Mutating a minibinder against a phenylalanyl-tRNA synthetase beta chain domain

The surface covered by the binder consists of two exposed strand edges, the face of a sheet and the helices that flank it. It belongs to a bacterial protein containing the core domain of the phenylalanyl-tRNA synthetase beta chain. The binder has 63 residues, arranged as two strands and two helices. All structures and outcomes described here come from computation, and none has been measured.

Target sequence: MRLEGTRWGELVEVDNVMSQNFSALRQWMLPSLLRVEAASSRAFYPHRMFEAGEVARPDATHPLGSRTVMVLGGMIAHADAHFSEVHSCLDTLMYYLDQAYSLEPIQHPSFLAGRVGSVVFGGKQVGVIGELHPEVLEKWQISVPAVALEIDLTELAERS

Starting binder sequence: RKYVLTFQNPDGSTFYFIFDDDSSSESRSLLLLLFYLFSMESDDENVEESIEEFQKKIDKIFN

The two are predicted to dock like this:
């Protein structure tokens, strides 16, 4: 249901099973985006979704073996979703932040081979960007192609 | 608890901004920045009003 005279939709509360069960911190943002996309088949495509928040990253140099970092996750879903769309989002963000970055080829089980890149800044991977693997889409019952990014903003800030 | 705020773009597409109820002010400011950047890329005559409305909706949740 829409607010009168506005293009903003109603604020929708969604159950967050992870936050209800324990204080365990998620290890990356993608599952949260996939859950929202799976519930969104009735909204007009393309879907462009973004979430920013904390995740736990393994860190052998940290006394507890992990550290908390701020990440930005993004996903674009529609019938013609393509790597270039999420790459354009990354370019826009990095241009605004005045950060020069590069993409390097990688393999990642959640992404389609040949359609995934490591986001590199200051000689270190700060994120991942790519087209989601069909098996991931099937697992989450998503019926359209989707492209995603996840950027470690804490690491990006530390290296700039 | 998780909140989803949607925005219907003039071209018919849908933006989603997703918040945990314990999200930081930094996280919310980043999402506002992304809304601003992508609103500038669309042909949206009411960008300032849309940004103010975004802030009001967030303020209702987080004060």
């Amino acid at each position: 249901m829409r607010l009168e005279g506005t293009r903003w939709g109603e604020l929708v509360e969604v159950d967050n099973v992870m936050s209800q069960n324990f204080s365990a911190l998620r290890q990356w943002m993608l599952p949260s985006l996939l859950r929202v996309e799976a519930a969104s088949s009735r909204a007009f495509y393309p879907h462009r979704m973004f979430e920013a928040g904390e995740v736990a990253r393994p860190d052998a140099t940290h006394p507890l073996g992990s550290r908390t970092v701020m990440v930005l996750g993004g996903m674009i879903a529609h019938a013609d979703a393509h790597f270039s769309e999420v790459h354009s989002c990354l370019d826009t963000l990095m241009y605004y932040l005045d950060q020069a970055y590069s993409l390097e080829p990688i393999q990642h089980p959640s992404f389609l081979a040949g359609r995934v890149g490591s986001v590199v800044f200051g000689g270190k991977q700060v994120g991942v960007i790519g087209e989601l693997h069909p098996e991931v889409l099937e697992k989450w019952q998503i019926s359209v192609p989707a492209v995603a990014l996840e950027i470690d903003l804490t690491e990006l800030a530390e290296r700039s | 608890r998780k909140y989803v705020l949607t925005f219907q773009n003039p071209d018919g597409s849908t933006f989603y901004f997703i918040f945990d109820d314990d999200s930081s002010s930094e996280s919310r400011s980043l999402l506002l920045l992304l809304f601003y950047l992508f609103s500038m890329e669309s042909d949206d005559e009411n960008v300032e009003e849309s940004i103010e409305e975004f802030q009001k909706k967030i303020d209702k949740i987080f004060n």

The binder's first strand forms backbone hydrogen bonds along target residues 7 to 14, and its second does so along residues 44 to 50. Its first helix lies across the target's Phe50, Leu72, Thr92 and Tyr96, while its second reaches the target's Trp8 and Leu11. All mutations are in the binder, and each variant is compared with its parent, the best design up to that point.

F35W enlarges a phenylalanine in the first helix that rests against the target's Trp8. The variant ranks far lower. No reliable binding pose emerges, so there are no new contacts to inspect, but the two-ring indole may be too bulky for this space.

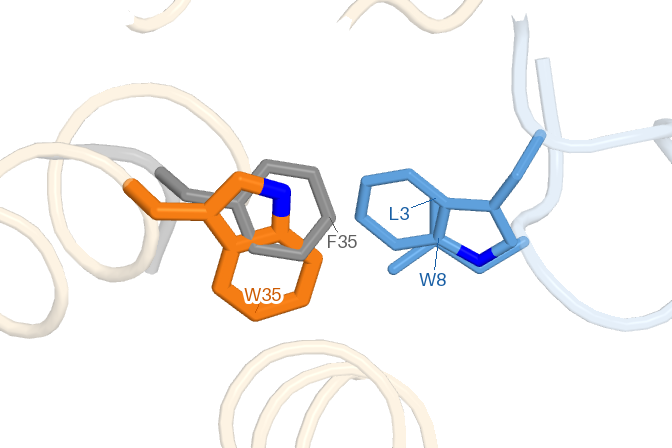
F35W near the target's Leu3 and Trp8, with the old side chain in gray, the new one in orange and target residues in blue. Throughout, dashed lines are the polar contacts of just the one model drawn; some don't hold up in repeat predictions, and the text doesn't count them.

Y16F removes the hydroxyl from a second-strand tyrosine, which contacts the target's Val36, His47 and Met49 and hydrogen-bonds to Ser40. The modelled interaction gets stronger. Phe16 keeps the backbone bonds to the target's Arg48 and Phe50 and sits against Ser40, Ala43, His47 and Met49. Burying a hydroxyl costs its bonds to water, and the bond to Ser40 perhaps did not repay that cost. This variant becomes the parent.

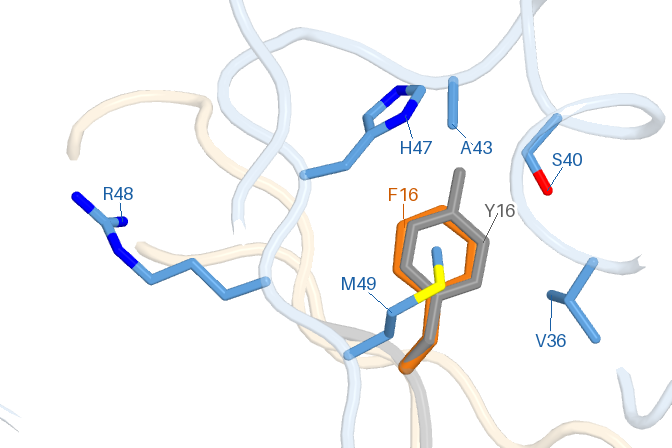
Y16F among the target's Val36, Ser40, Ala43, His47, Arg48 and Met49.

S23I replaces a loop serine that has no lasting contact with the target. It is predicted to diminish binding. Ile23 finds no partner either, so the contacts offer no explanation, though a branched, nonpolar residue may suit the loop poorly.

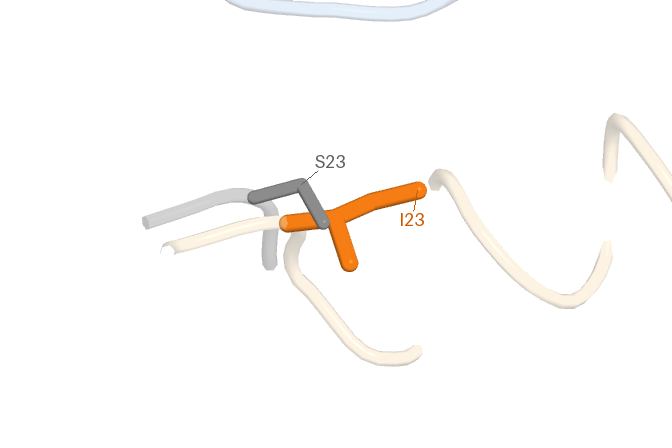
S23I, with no target residue near enough to be drawn.

S24M/F38G changes a loop serine that grazes the target's Met70 and a first-helix phenylalanine that lies on the target's Phe50, Cys89 and Thr92. This pair ranks far below the parent. Met24 makes no regular contact, and Gly38 offers only a backbone hydrogen bond to the target's Ser88. The binder shifts, and its Asp20 loses a salt bridge to the target's Arg26. Emptying a hydrophobic site and putting flexible glycine in a helix are plausible causes, although the two mutations are not separated.

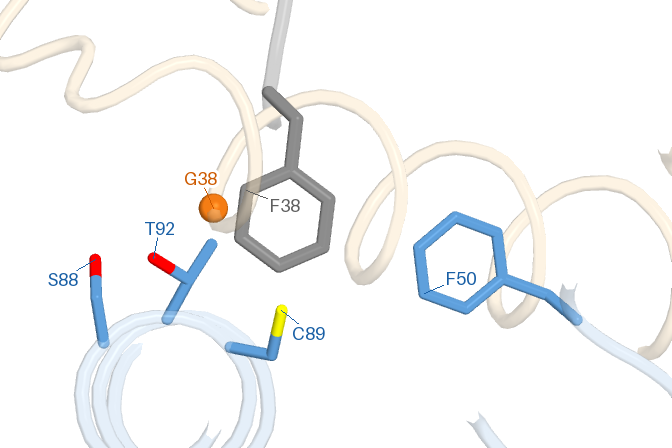
F38G beside the target's Phe50, Ser88, Cys89 and Thr92.

L5K puts a charge in the first strand, where leucine leans on the target's Trp8. The modelled interaction becomes much weaker. Lys5 holds no contact and the binder moves, losing the salt bridge from its Arg1 to the target's Glu13 and the backbone bond from its Lys2 to the target's Val14. A charge in this nonpolar spot probably unsettles the strand pairing.

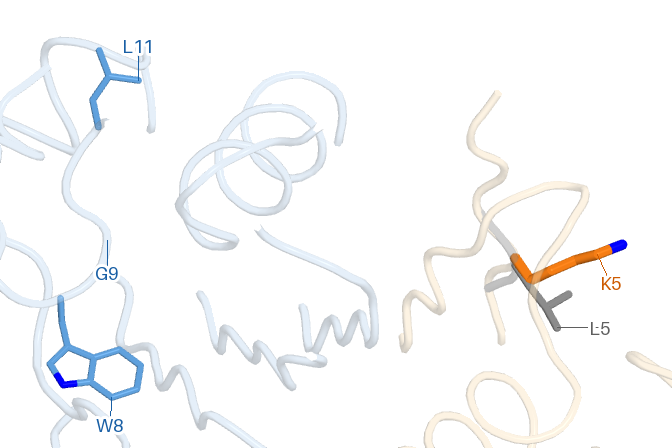
L5K near the target's Trp8, Gly9 and Leu11.

F35Y adds a hydroxyl to the ring that meets the target's Trp8. The result ranks lower. Tyr35 does not maintain that contact, which suggests that there is little room, or no polar partner, at the tip of the ring.

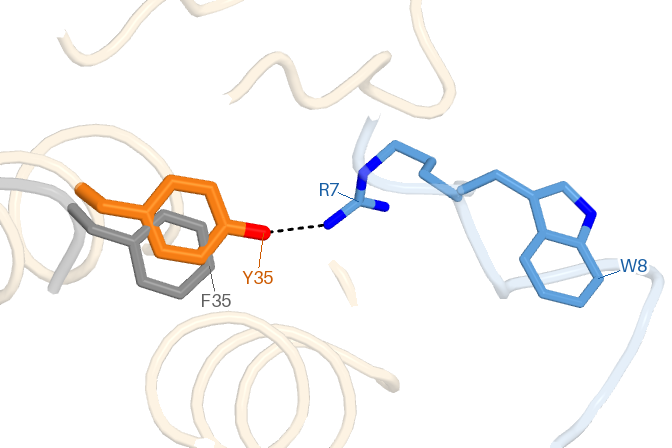
F35Y next to the target's Arg7 and Trp8.

Q8H/F35Y combines that tyrosine with a change to the binder's Gln8, which touches the target's Phe44 and forms a backbone bond with Arg7. Together they are predicted to diminish binding. His8 keeps Phe44 but loses the bond, and the binder's Tyr35 and Phe7 are both off the target's Trp8. Since F35Y ranks lower by itself, the histidine's share is unclear.

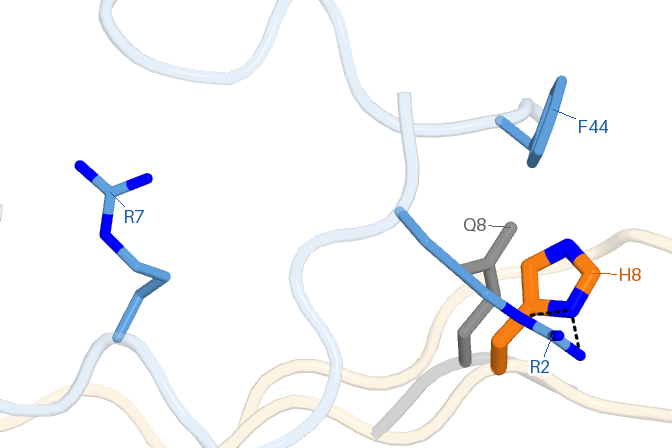
Q8H with the target's Arg2, Arg7 and Phe44.

L33W enlarges a first-helix leucine that touches the target's Tyr96. The ranking is essentially unchanged. Trp33 spreads over the target's Leu93, Tyr96 and Leu97, so there seems to be room here, but covering more surface brings no evident gain. The parent keeps its leucine.

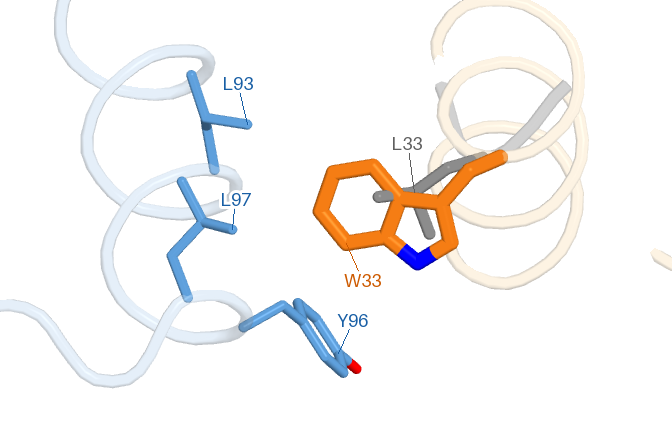
L33W against the target's Leu93, Tyr96 and Leu97.

E53V/K57L makes two charged residues of the second helix nonpolar, both of them in contact with the target's Trp8. The modelled interaction weakens. Val53 stays on Trp8, while Leu57 only brushes the target's Gly9, and new contacts from the first helix to the target's Met70 and Leu93 do not compensate. Valine's poor fit in helices, or the loss of a possible charge pair between the two binder residues, could be responsible.

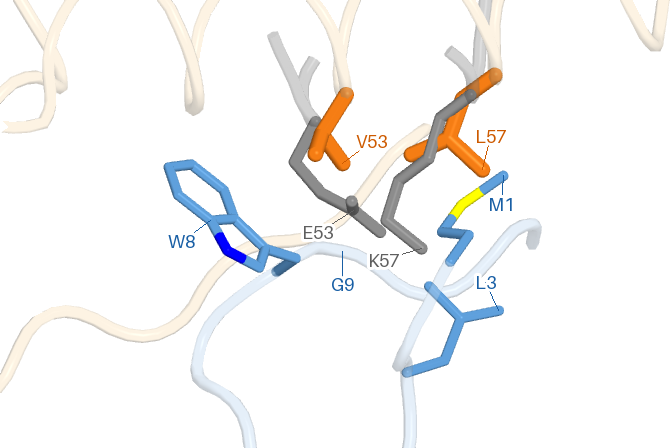
E53V and K57L near the target's Met1, Leu3, Trp8 and Gly9.

L30M/K57S alters a first-helix leucine lying on the target's Leu72 and shortens the lysine beside the target's Trp8. The variant ranks about level with the parent and is not kept. Met30 reaches the target's Ala52 and Leu153 instead, and Ser57 loses touch with the target. Either both changes matter little or their effects cancel.

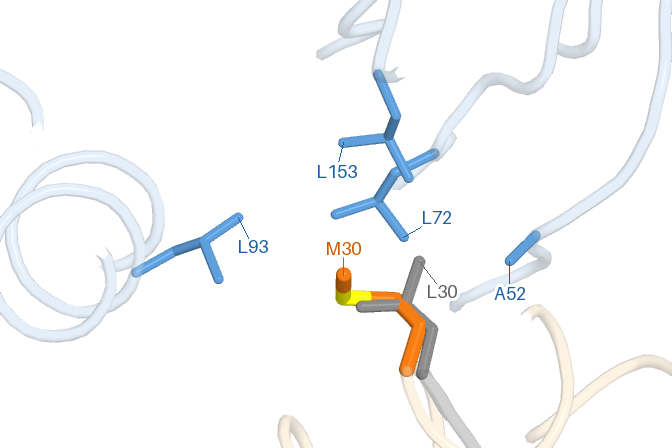
L30M among the target's Ala52, Leu72, Leu93 and Leu153.

L5F places an aromatic ring where the binder's leucine meets the target's Trp8. It ranks lower. Phe5 touches both Trp8 and Leu11 on the target, so lost contact is not the explanation. The rigid ring may simply fit less comfortably than leucine.

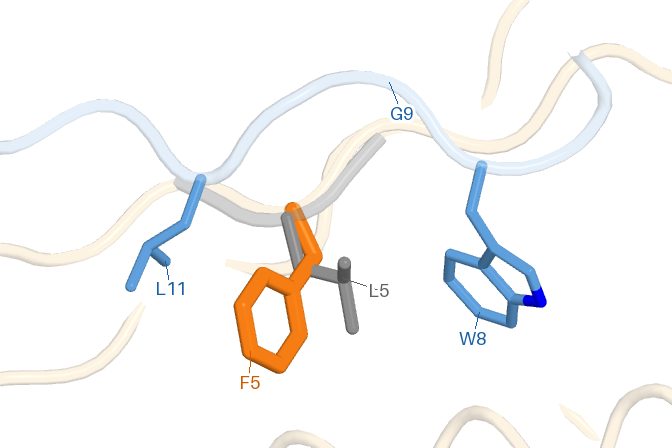
L5F beside the target's Trp8, Gly9 and Leu11.

F17I/F38L swaps two rings for aliphatic side chains. Both rings contact the target's Phe50, and the binder's Phe38 also covers Cys89 and Thr92. The pair is predicted to diminish binding. Leu38 retains all three partners, but Ile17 hardly reaches Phe50, and the binder's Phe7 leaves the target's Trp8. Looser packing is a possible reason, with neither mutation singled out.

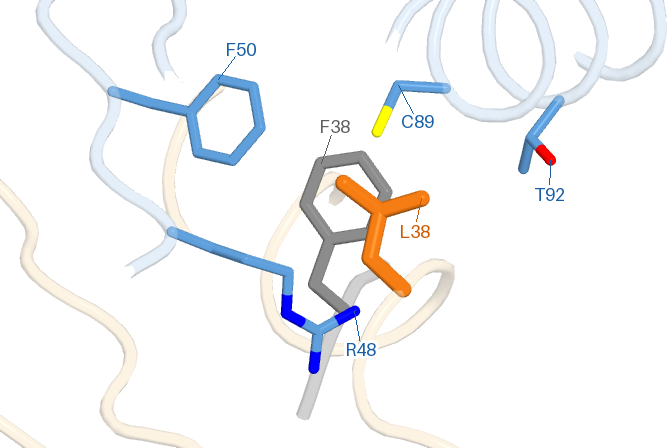
F38L with the target's Arg48, Phe50, Cys89 and Thr92.

D20E/K57R preserves two charges: the aspartate that pairs with the target's Arg26 close to Glu51, and the lysine on the target's Trp8. The modelled interaction stays much the same. Glu20 has the same salt bridge and the same like-charged neighbour, and Arg57 still lies on Trp8. Similar chemistry appears to give a similar result, and the parent stands.

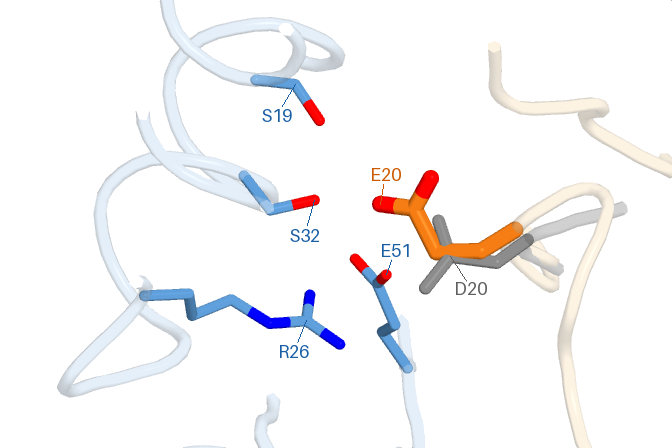
D20E near the target's Ser19, Arg26, Ser32 and Glu51.

L34M/F38M changes two residues one turn apart in the first helix. The leucine contacts the target's Phe50 and Leu72, and the phenylalanine contacts Phe50, Cys89 and Thr92. This variant ranks higher. The methionines keep all those partners, and the binder's Met34 and Leu37 both reach the target's Leu93. Flexible, unbranched side chains may follow this hydrophobic surface more closely, though the gain belongs to the pair. Both are carried into the new parent.

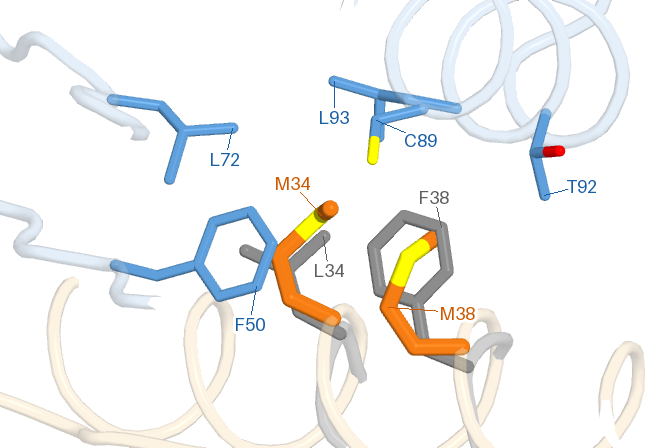
L34M and F38M against the target's Phe50, Leu72, Cys89, Thr92 and Leu93.

N9D/L31Y adds a charge at a first-strand position with no regular target contact and enlarges a first-helix leucine lying over the target's Phe50, Glu51 and Ala52. Binding is predicted to diminish sharply. Asp9 remains without a partner, while Tyr31 keeps Phe50 and Ala52 and hydrogen-bonds to the Ala52 backbone. Two salt bridges disappear, from the binder's Asp11 and Asp20 to the target's Arg48 and Arg26, respectively. The larger ring may displace its neighbours, or the added charge may disturb the turn between the strands.

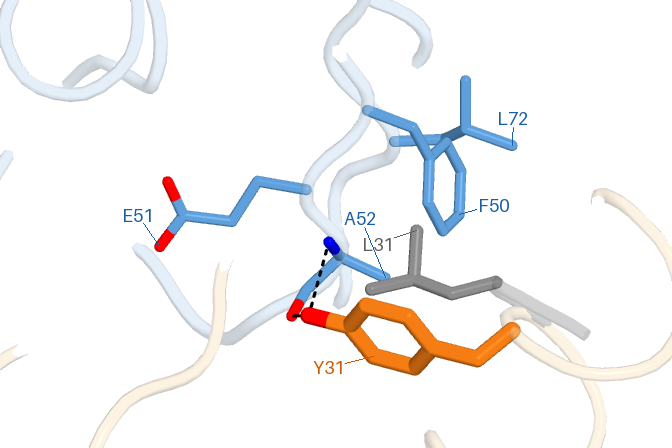
L31Y over the target's Phe50, Glu51, Ala52 and Leu72.

L5I/F35Y changes two residues that touch the target's Trp8, with the leucine also reaching Leu11 in this parent. The modelled interaction gets weaker. Neither new side chain holds a contact, and the binder's Phe54 and Lys57 also come away from Trp8. The cluster around that tryptophan seems to loosen, but the tyrosine alone could account for the lower rank.

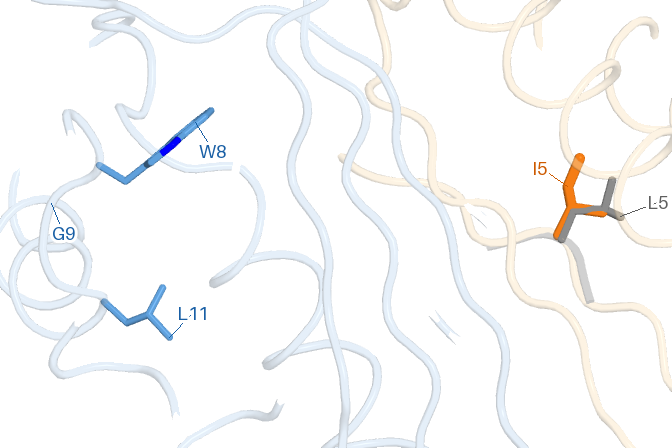
L5I near the target's Trp8, Gly9 and Leu11.

F35I/S50Y replaces the ring on the target's Trp8, along with a second-helix serine that skims the target's Arg7 and Trp8. It ranks below the parent. Neither Ile35 nor Tyr50 settles against the target, and the binder's Met34 loses the target's Leu93. Isoleucine may lack the reach of the flat ring, although the tyrosine could contribute too.

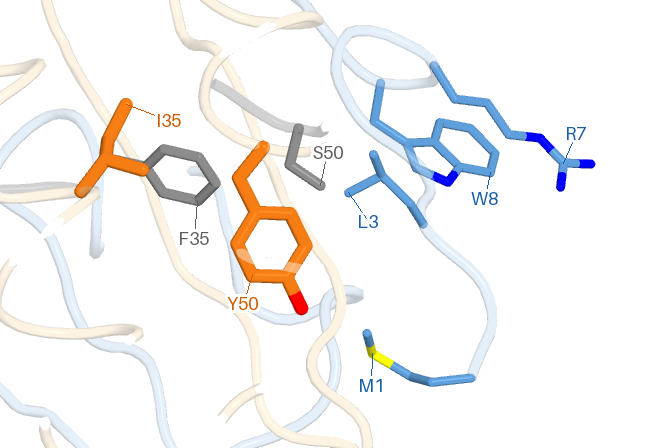
F35I and S50Y near the target's Met1, Leu3, Arg7 and Trp8.

F17V/S27Q shrinks the second-strand ring on the target's Phe50 and lengthens a first-helix serine that touches the target's Ala52 and Met70. The combination is predicted to boost binding. Val17 still contacts Phe50, and Gln27 lies on Met70. Along the second strand, the binder's Thr14 gains a backbone bond to the target's Phe44, and its Phe16 and Ile18 gain the target's Val36 and Leu33, respectively, while the salt bridge to the target's Arg26 is lost. Valine favors strands and glutamine suits helices, so either may help the binder settle. The earlier variant with isoleucine at 17 ranks lower despite similar branching, so valine cannot be credited alone. Both mutations join the parent.

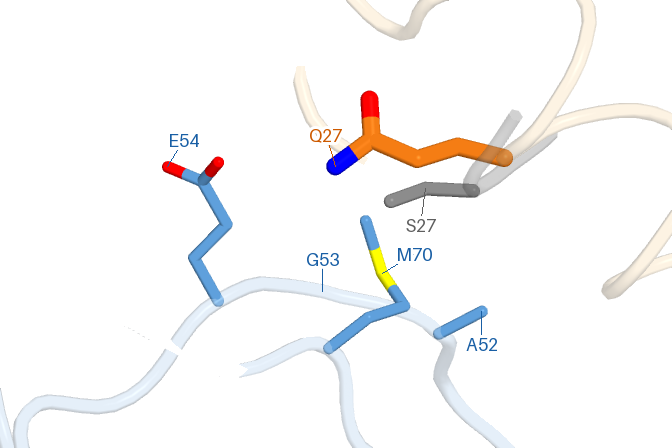
S27Q beside the target's Ala52, Gly53, Glu54 and Met70.

F35Y is now made in this parent, where the binder's Phe35 contacts the target's Phe50. The modelled interaction is far weaker. Tyr35 has no lasting contact, and the binder's Leu5 loses the target's Trp8 and Leu11. As before, the hydroxyl probably fits badly among nonpolar neighbours, with effects that here spread to the first strand.

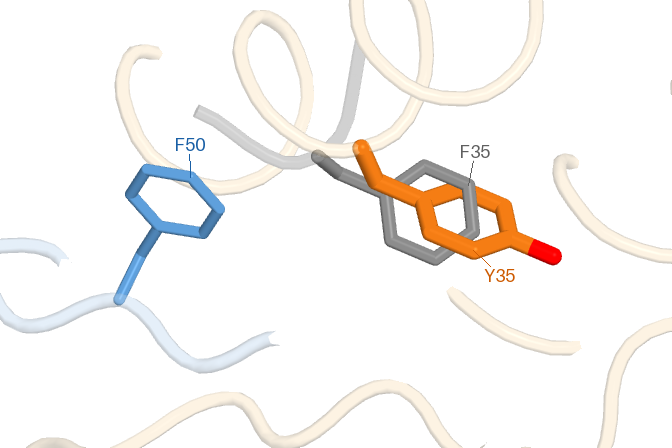
F35Y beside the target's Phe50.

The best design overall is Y16F/F17V/S27Q/L34M/F38M. It ranks far higher than the starting binder, and its interface is predicted with confidence.

Final binder sequence: RKYVLTFQNPDGSTFFVIFDDDSSSEQRSLLLLMFYLMSMESDDENVEESIEEFQKKIDKIFN

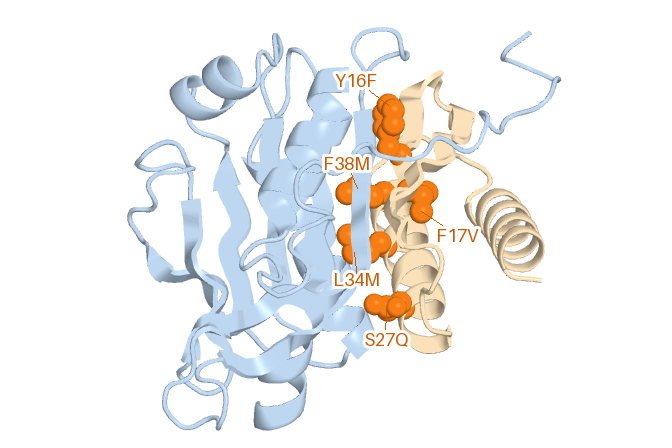
The whole final complex, with the target in pale blue, the binder in pale orange and side chains that differ from the start as orange spheres.

The predictions favor a binder that pairs its backbone with both of the target's strand edges, from Arg7 to Val14 and from Phe44 to Phe50, and fills the adjoining surface with closely fitting nonpolar side chains. Binder position 16 does better with phenylalanine than tyrosine beside the target's Val36, Ala43 and Met49. Position 5 does best with leucine against the target's Trp8 and Leu11. Position 35 favors phenylalanine, whether it meets the target's Trp8 or Phe50, and every variant that replaces it ranks lower.

Around the target's Phe50, the favored arrangement has methionines at binder positions 34 and 38, and valine at 17 together with glutamine at 27, each supported only as a pair. In the final model, Met34 also touches the target's Leu72, and Met38 extends to the target's Arg48, Gly74 and Ile76. Binder positions 20, 30, 33 and 57 appear to tolerate some changes without gain.

The predictions argue against a lysine or a ring at binder position 5, a hydroxyl or extra bulk at 35, and isoleucine at loop position 23. Glycine at 38 and tyrosine at 31 also warrant caution, though each is seen only with a second mutation. Added contacts alone do not reliably raise the rank, and this target appears to favor side chains that fit while leaving the strand pairing intact.